Mutations at the interface of a nanobody designed against a bacterial DUF2442 protein

The target was a bacterial DUF2442 domain-containing protein, possibly a single domain of it. The site spanned helices, strands and loops, and mixed hydrophobic side chains with charged and polar ones.

Target sequence: MNIIKRVKPLPNFQIELTYSDGEAILVDFKPVIAQGGVFSRLSDPDLFNQVKAGGDGRYIEWPNGVDFCADALRRQAEQKV

Starting nanobody (VHH) sequence: QVQLQESGGGLVQAGGSLRLSCAASGSTSSISIMGWYRQAPGKLRELVAAITGRGITDYADSVKGRFTISRDNAKNTVYLQMNSLKAEDTAVYYCNAHDRGNPLGPGYWGQGTQVTVSS

Residues were numbered sequentially along each chain, without an antibody numbering scheme. All structures and binding changes came from a model's assessment of each variant's predicted interface, and none was measured.

In the starting nanobody, CDR2 residues R54 and D58 formed salt bridges with target E61 and R41, respectively. I33 in CDR1 lay against target V38 and V66, and CDR3 ran along target residues that included D67, F68, C69 and Q76. Each step was made on the best design so far.

Step 1 tested D58→W in CDR2, which came out behind in the prediction. The aspartate had paired with target R41, and a bulky, neutral indole could not supply that charge. The variant had no reliable pose, so the lost salt bridge was only a likely cause.

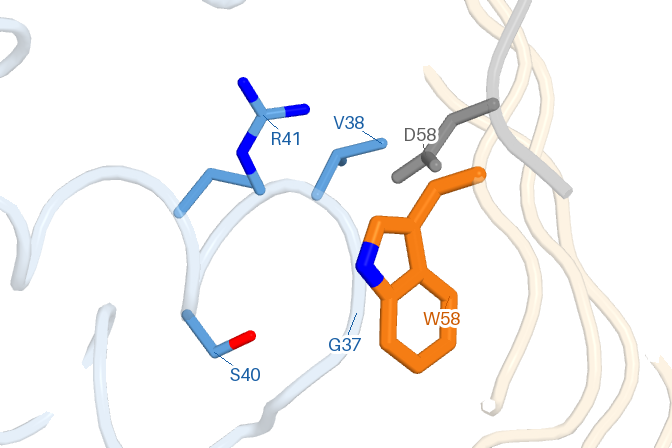
D58→W beside target G37, V38, S40 and R41, with the old side chain in gray, the new one in orange and target residues in blue. Dashes in these pictures mark polar contacts in a single prediction; the discussion ignores those that don't recur across predictions.

In step 2, I33→W in CDR1 and H98→G in CDR3 gave a predicted loss. I33 had rested on target V38 and V66, and H98 on target F39 and F68. Tryptophan may have crowded the first patch, or glycine left the second uncovered, but the complex was too uncertain to tell.

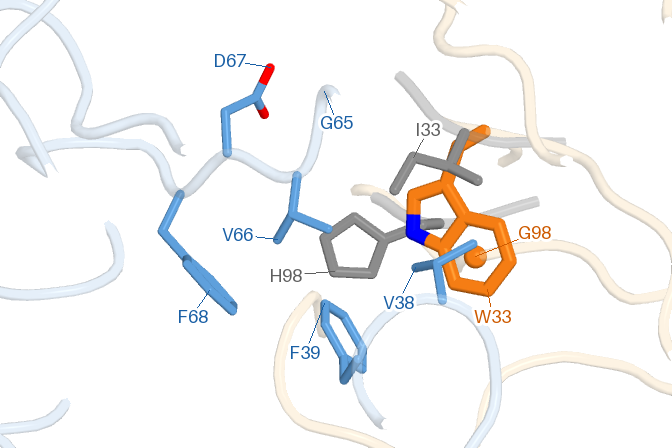
I33→W and H98→G with target V38, F39, V66 and F68.

Step 3 paired I56→Y in CDR2 with G105→S in CDR3 and left the prediction essentially unchanged. The tyrosine settled against target N64, which isoleucine had only brushed, while the serine stayed marginal near target Q35. Binder P103 gained a backbone hydrogen bond to target Q35. The added contacts brought no evident benefit, and neither mutation was kept.

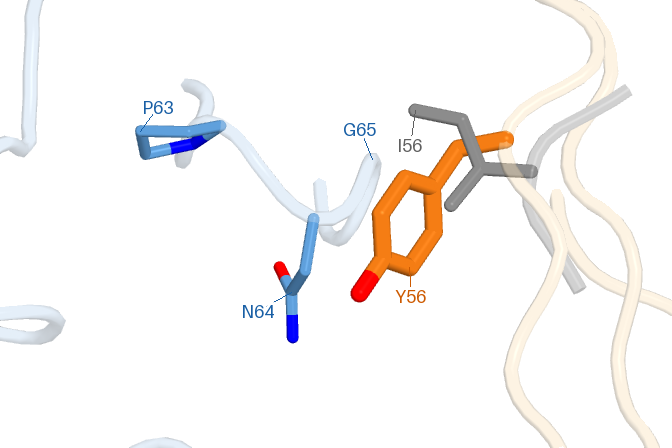
I56→Y next to target P63, N64 and G65.

D58→Y and the CDR3 mutation N102→T, made together in step 4, fell behind in the prediction. The original residues had provided the salt bridge to target R41 and a hydrogen bond to target Q76. Their replacements could not be placed with confidence. Losing the charge would fit step 1, although the threonine could also have contributed.

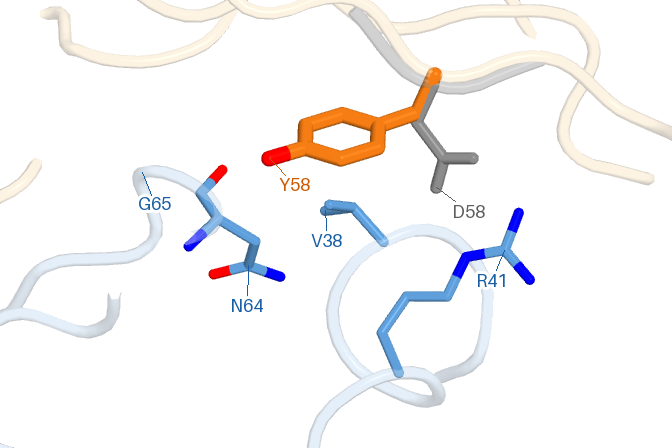
D58→Y near target V38, R41, N64 and G65, with the variant laid onto the earlier design's pose.

Step 5, P103→S in CDR3, came out about level and was not retained. Proline had contacted target F68, A72, L73 and Q76, a largely nonpolar surface. With no dependable pose for the variant, the contacts did not explain why a small polar residue was tolerated.

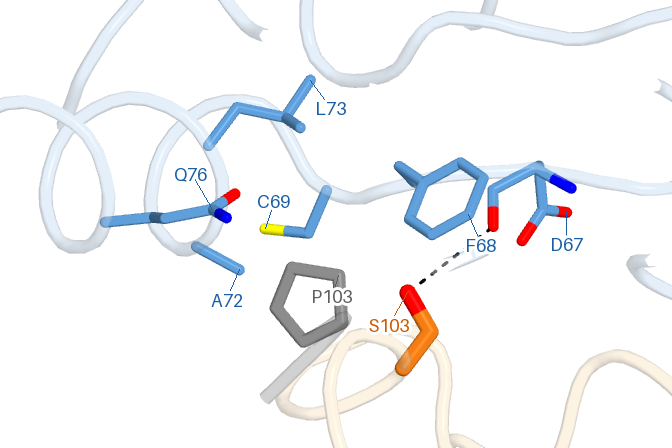
P103→S among target F68, A72, L73 and Q76.

In step 6, the CDR3 mutations L104→G and G105→A produced no clear predicted change. Leucine had leaned on target Q76 and hydrogen-bonded through its backbone to target Q35 and Q76, whereas glycine hardly reached either. Binder N102 also lost its bond to Q76. New hydrogen bonds, from the A105 backbone to Q35 and from binder Y37 to the backbone of target V38, may have compensated. The pair was set aside.

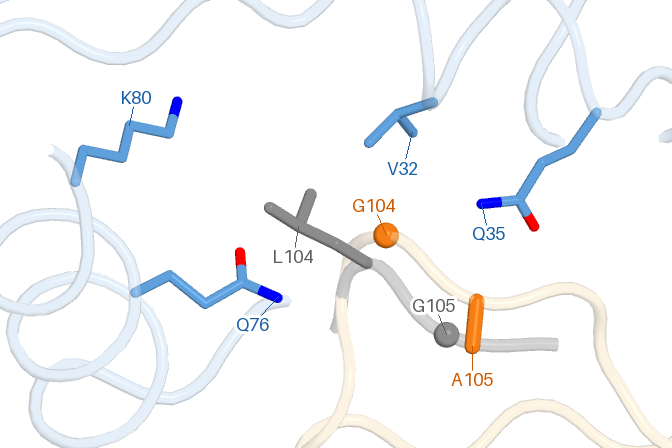
L104→G and G105→A near target V32, Q35, Q76 and K80.

Step 7 introduced G101→D in CDR3, with neither a predicted gain nor a loss. The glycine backbone had hydrogen-bonded to target R75. An aspartate might in principle pair with that arginine, but the uncertain pose gave no evidence of this, and glycine stayed.

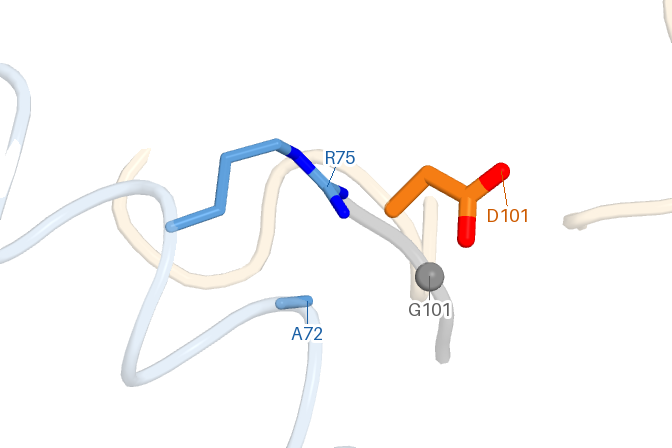
G101→D beside target A72 and R75.

The binder mutations Y59→I in CDR2 and L104→V made little difference to the prediction in step 8. Binder position 59 only grazed target R41 with either side chain. Valine lay against target P31 in place of leucine's contacts with Q35 and Q76, apparently an even trade. The starting nanobody remained the best design so far.

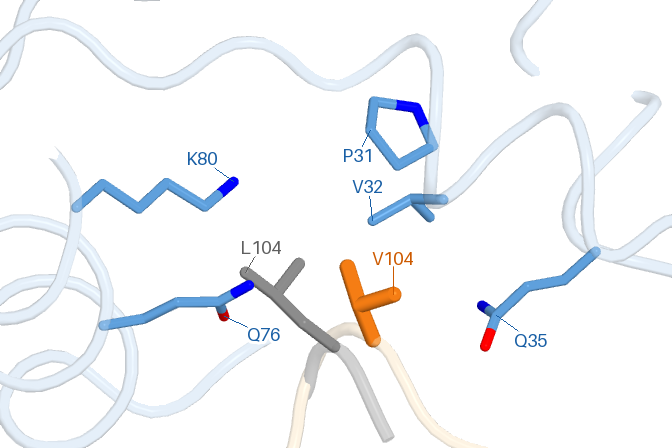
L104→V with target P31, V32, Q35 and Q76.

Step 9, R54→F, brought a predicted loss. Arginine had formed a salt bridge with target E61, for which an uncharged ring was no substitute. The result suggested that this charge pair mattered, though the model could not settle where the phenylalanine lay.

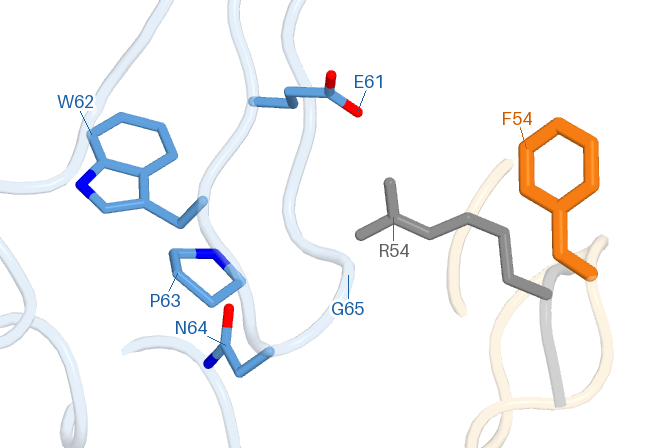
R54→F near target E61, W62, P63 and N64.

In step 10, D58→P together with R100→I in CDR3 came out behind. Besides the D58 bridge to target R41, the pair removed the arginine that had lain along target D67 and C69, forming a salt bridge with the former and a backbone-to-backbone hydrogen bond with the latter. Proline may also have strained CDR2. No trustworthy pose emerged, and the two effects could not be separated.

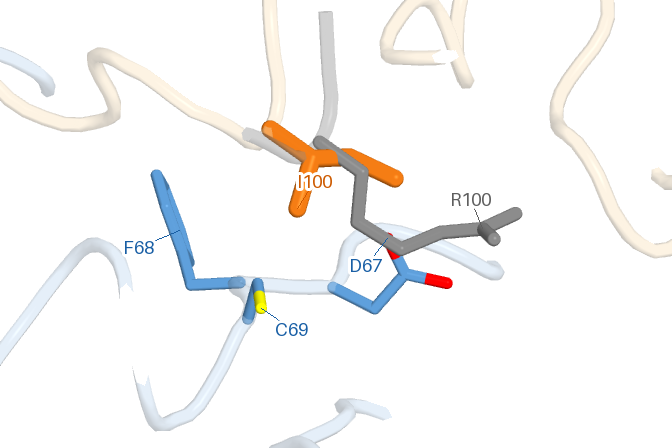
R100→I alongside target D67, F68 and C69.

Step 11 tested P103→F and yielded a large predicted gain. Phenylalanine kept proline's contacts with target F68, L73 and Q76, gave up A72, and reached target V27, F29 and V32. The ring appeared to fill a hydrophobic pocket that proline and serine were both too small to occupy, which would also account for their similar showing in step 5.

The surrounding interface shifted too. Binder I33 met target G65, and binder Y37 and H98 hydrogen-bonded to the backbones of target V38 and D67, respectively. Target Q76 lost its hydrogen bond with binder N102 and its packing with binder L104. This variant became the best design so far.

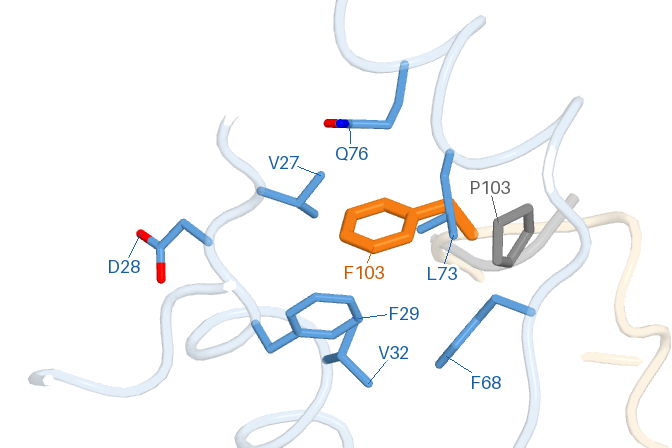
P103→F among target V27, F29, V32, F68, L73 and Q76.

L104→A, in step 12, came out far behind in the prediction. With F103 in place, leucine had covered target P31, V32 and Q35. Alanine scarcely reached the last two, and binder H98 lost its bond to the target D67 backbone. Since even glycine had been tolerated in step 6, alongside G105→A, position 104 seemed to matter more once its neighbor was phenylalanine.

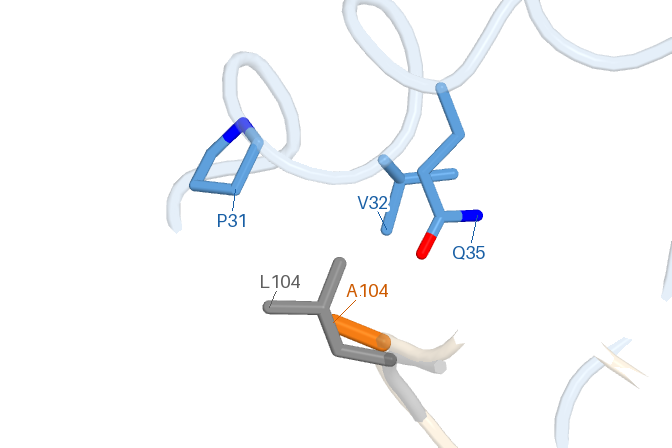
L104→A facing target P31, V32 and Q35.

Step 13 combined binder Y59→E with H98→L, and the predicted loss was large. The tyrosine's backbone had by then been hydrogen-bonded to target R41, while histidine had contacted target F39 and F68 and bonded to the D67 backbone. A leucine side chain could offer neither a ring nor that bond. The pose was unreliable, however, and the glutamate may have shared responsibility.

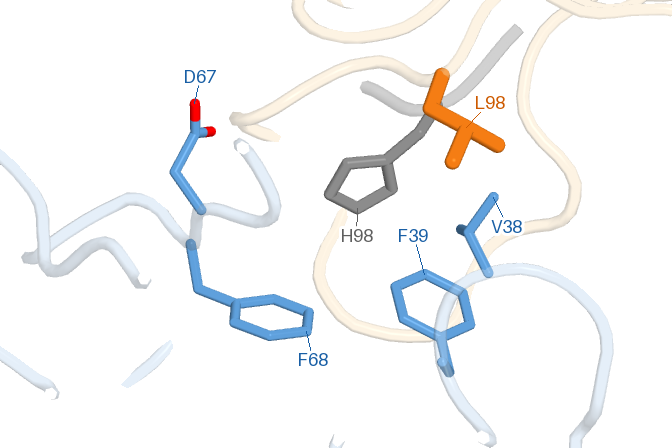
H98→L with target V38, F39, D67 and F68.

In step 14, G101→D and N102→A led to a predicted loss. The backbone bond from binder position 101 to target R75 disappeared, leaving aspartate in only glancing contact with target C69 and A72. Binder H98 also came away from target F68, while position 102 remained peripheral. The lost contacts offered a plausible cause, but G101→D alone had been neutral in the starting design, so the alanine or the presence of F103 may have mattered.

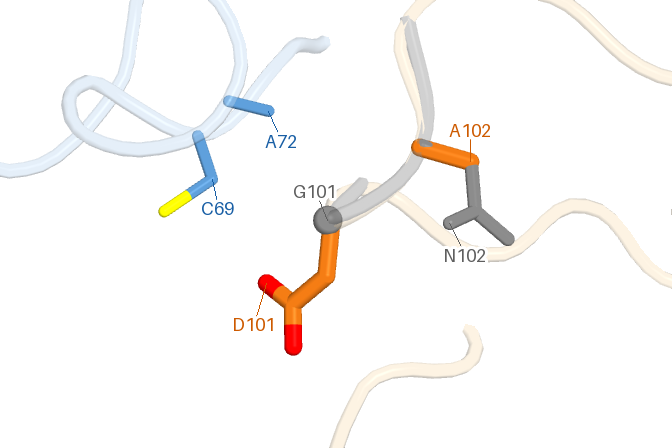
G101→D and N102→A near target C69 and A72.

H98→W and L104→N put the step 15 variant far behind in the prediction. Tryptophan lay against target F39, D67 and F68 but lacked histidine's hydrogen bond. Asparagine exchanged leucine's packing for a hydrogen bond to target Q35. Binder I33, Y37 and R100 also lost contacts with target G65, V38 and F68, respectively. This suggested a wider loosening, perhaps from the larger ring, although neither mutation was tested alone.

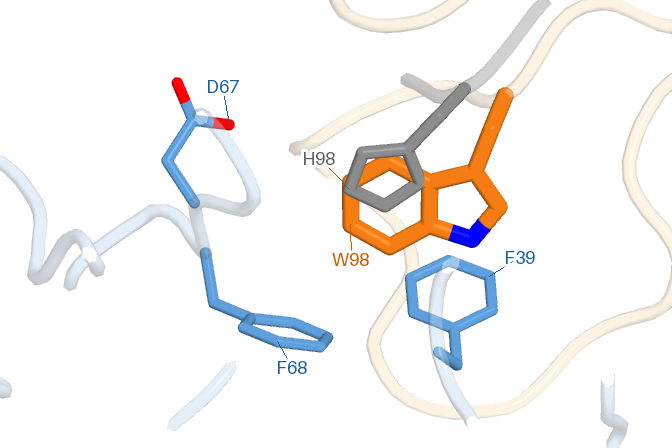
H98→W beside target F39, D67 and F68.

Step 16 introduced R100→Y and G101→S, which came out ahead in the prediction. Like arginine, the tyrosine lay across target Y59, D67, F68 and C69 and kept the backbone pairing with C69, though the salt bridge to D67 was gone. Serine preserved the backbone bond to target R75. A flat ring may have suited this partly aromatic surface, or serine may have steadied the loop, but the contacts alone did not explain the gain. Both mutations were carried forward.

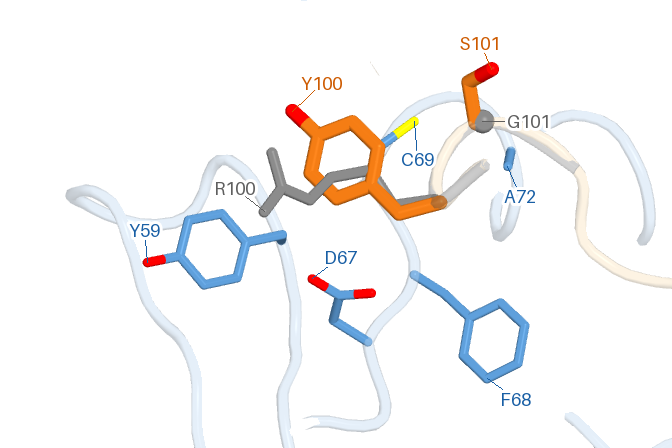
R100→Y and G101→S with target Y59, D67, F68, C69 and A72.

In step 17, I33→L and N102→V gave a predicted gain. In the preceding design, isoleucine had rested only on target V66, whereas leucine spanned V38, G65 and V66. Valine, like asparagine before it, merely skimmed target F68 and A72. Binder D58 added packing and a hydrogen bond with target N64. The contacts pointed to a closer fit of leucine's differently branched side chain, without excluding an effect of valine on the loop. Both mutations entered the best design so far.

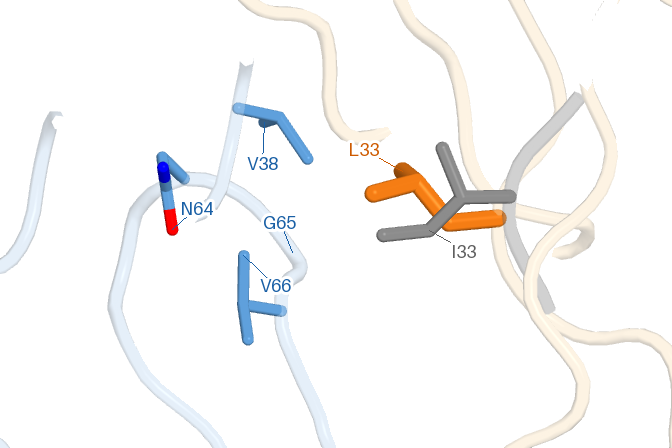
I33→L near target V38, N64, G65 and V66.

Step 18, D58→N with G105→V, came out behind. Asparagine stayed against target N64 and bonded to its backbone, but made no salt bridge with target R41. Valine lost the backbone hydrogen bond that glycine had made to target Q35, and binder L33 and L104 drew away from target G65 and Q35, respectively. The result again fitted a need for negative charge at position 58, although replacing a flexible glycine could also have been costly.

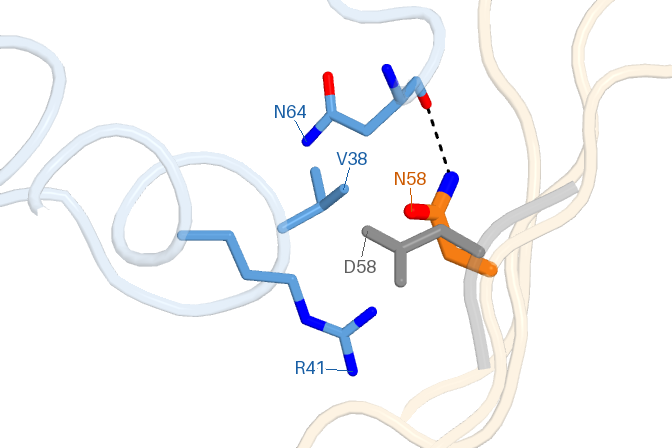
D58→N beside target V38, R41 and N64.

In step 19, binder Y59→M and L104→S left the prediction about even. Methionine kept the hydrogen bond to target R41, as expected of a backbone contact. Serine replaced leucine's packing with a hydrogen bond to target Q35, while binder I56 and D58 gained contacts with target G65 and V38, respectively. These additions may have offset the missing leucine in a way that the alanine variant could not. Asparagine had also bonded to Q35 in step 15, but in the company of H98→W. Neither mutation was adopted.

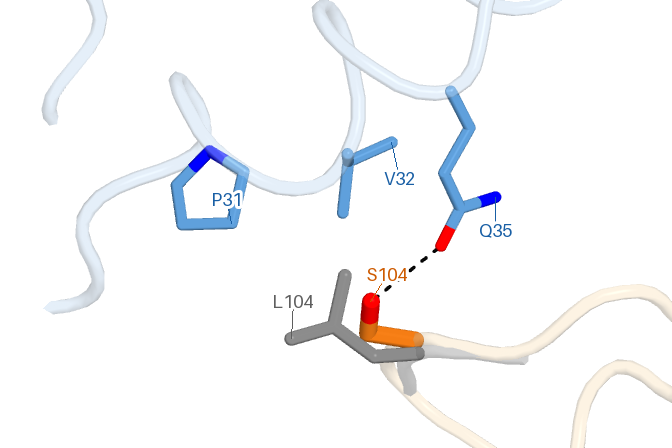
L104→S facing target P31, V32 and Q35.

The best design overall was that of step 17, carrying I33→L, R100→Y, G101→S, N102→V and P103→F. It came out far ahead of the starting nanobody in the prediction, with a confidently modelled interface.

Final sequence: QVQLQESGGGLVQAGGSLRLSCAASGSTSSISLMGWYRQAPGKLRELVAAITGRGITDYADSVKGRFTISRDNAKNTVYLQMNSLKAEDTAVYYCNAHDYSVFLGPGYWGQGTQVTVSS

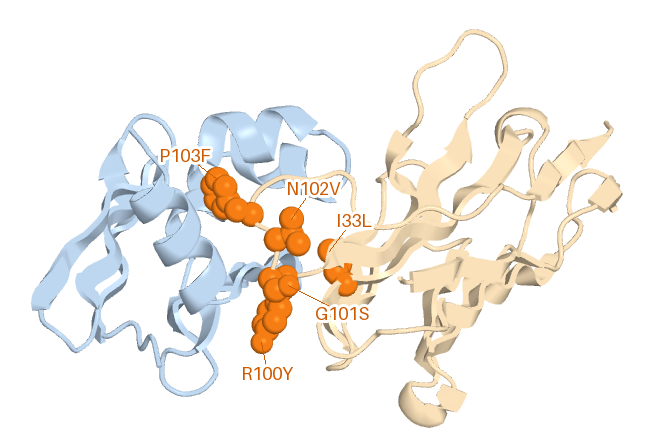
The whole final complex, with the target in pale blue, the binder in pale orange and the side chains that differ from the start as orange spheres.

The predictions most clearly favored a large hydrophobic side chain, phenylalanine, at binder position 103, in the pocket lined by target V27, F29, V32, F68 and L73. Nearby, they favored histidine at binder position 98, against target F39 and F68 and bonded to the D67 backbone, and leucine at 104, over target P31, V32 and Q35. Backbone hydrogen bonds tied binder Y100, S101 and G105 to target C69, R75 and Q35, respectively. An aromatic residue at binder position 100 and leucine at 33 were each favored as part of a pair. In CDR2, the preference was for complementary charges, with R54 opposite target E61 and D58 opposite target R41, while framework Y37 and L47 covered target G37 and V38.

The predictions argued against removing either CDR2 charge and against shortening L104 to alanine beside F103, although serine was tolerated there together with Y59→M. Every replacement of H98 also accompanied a predicted loss, always alongside a second mutation. Binder positions 56, 59 and 102 appeared more permissive, each having accepted a different side chain in at least one variant without a predicted cost.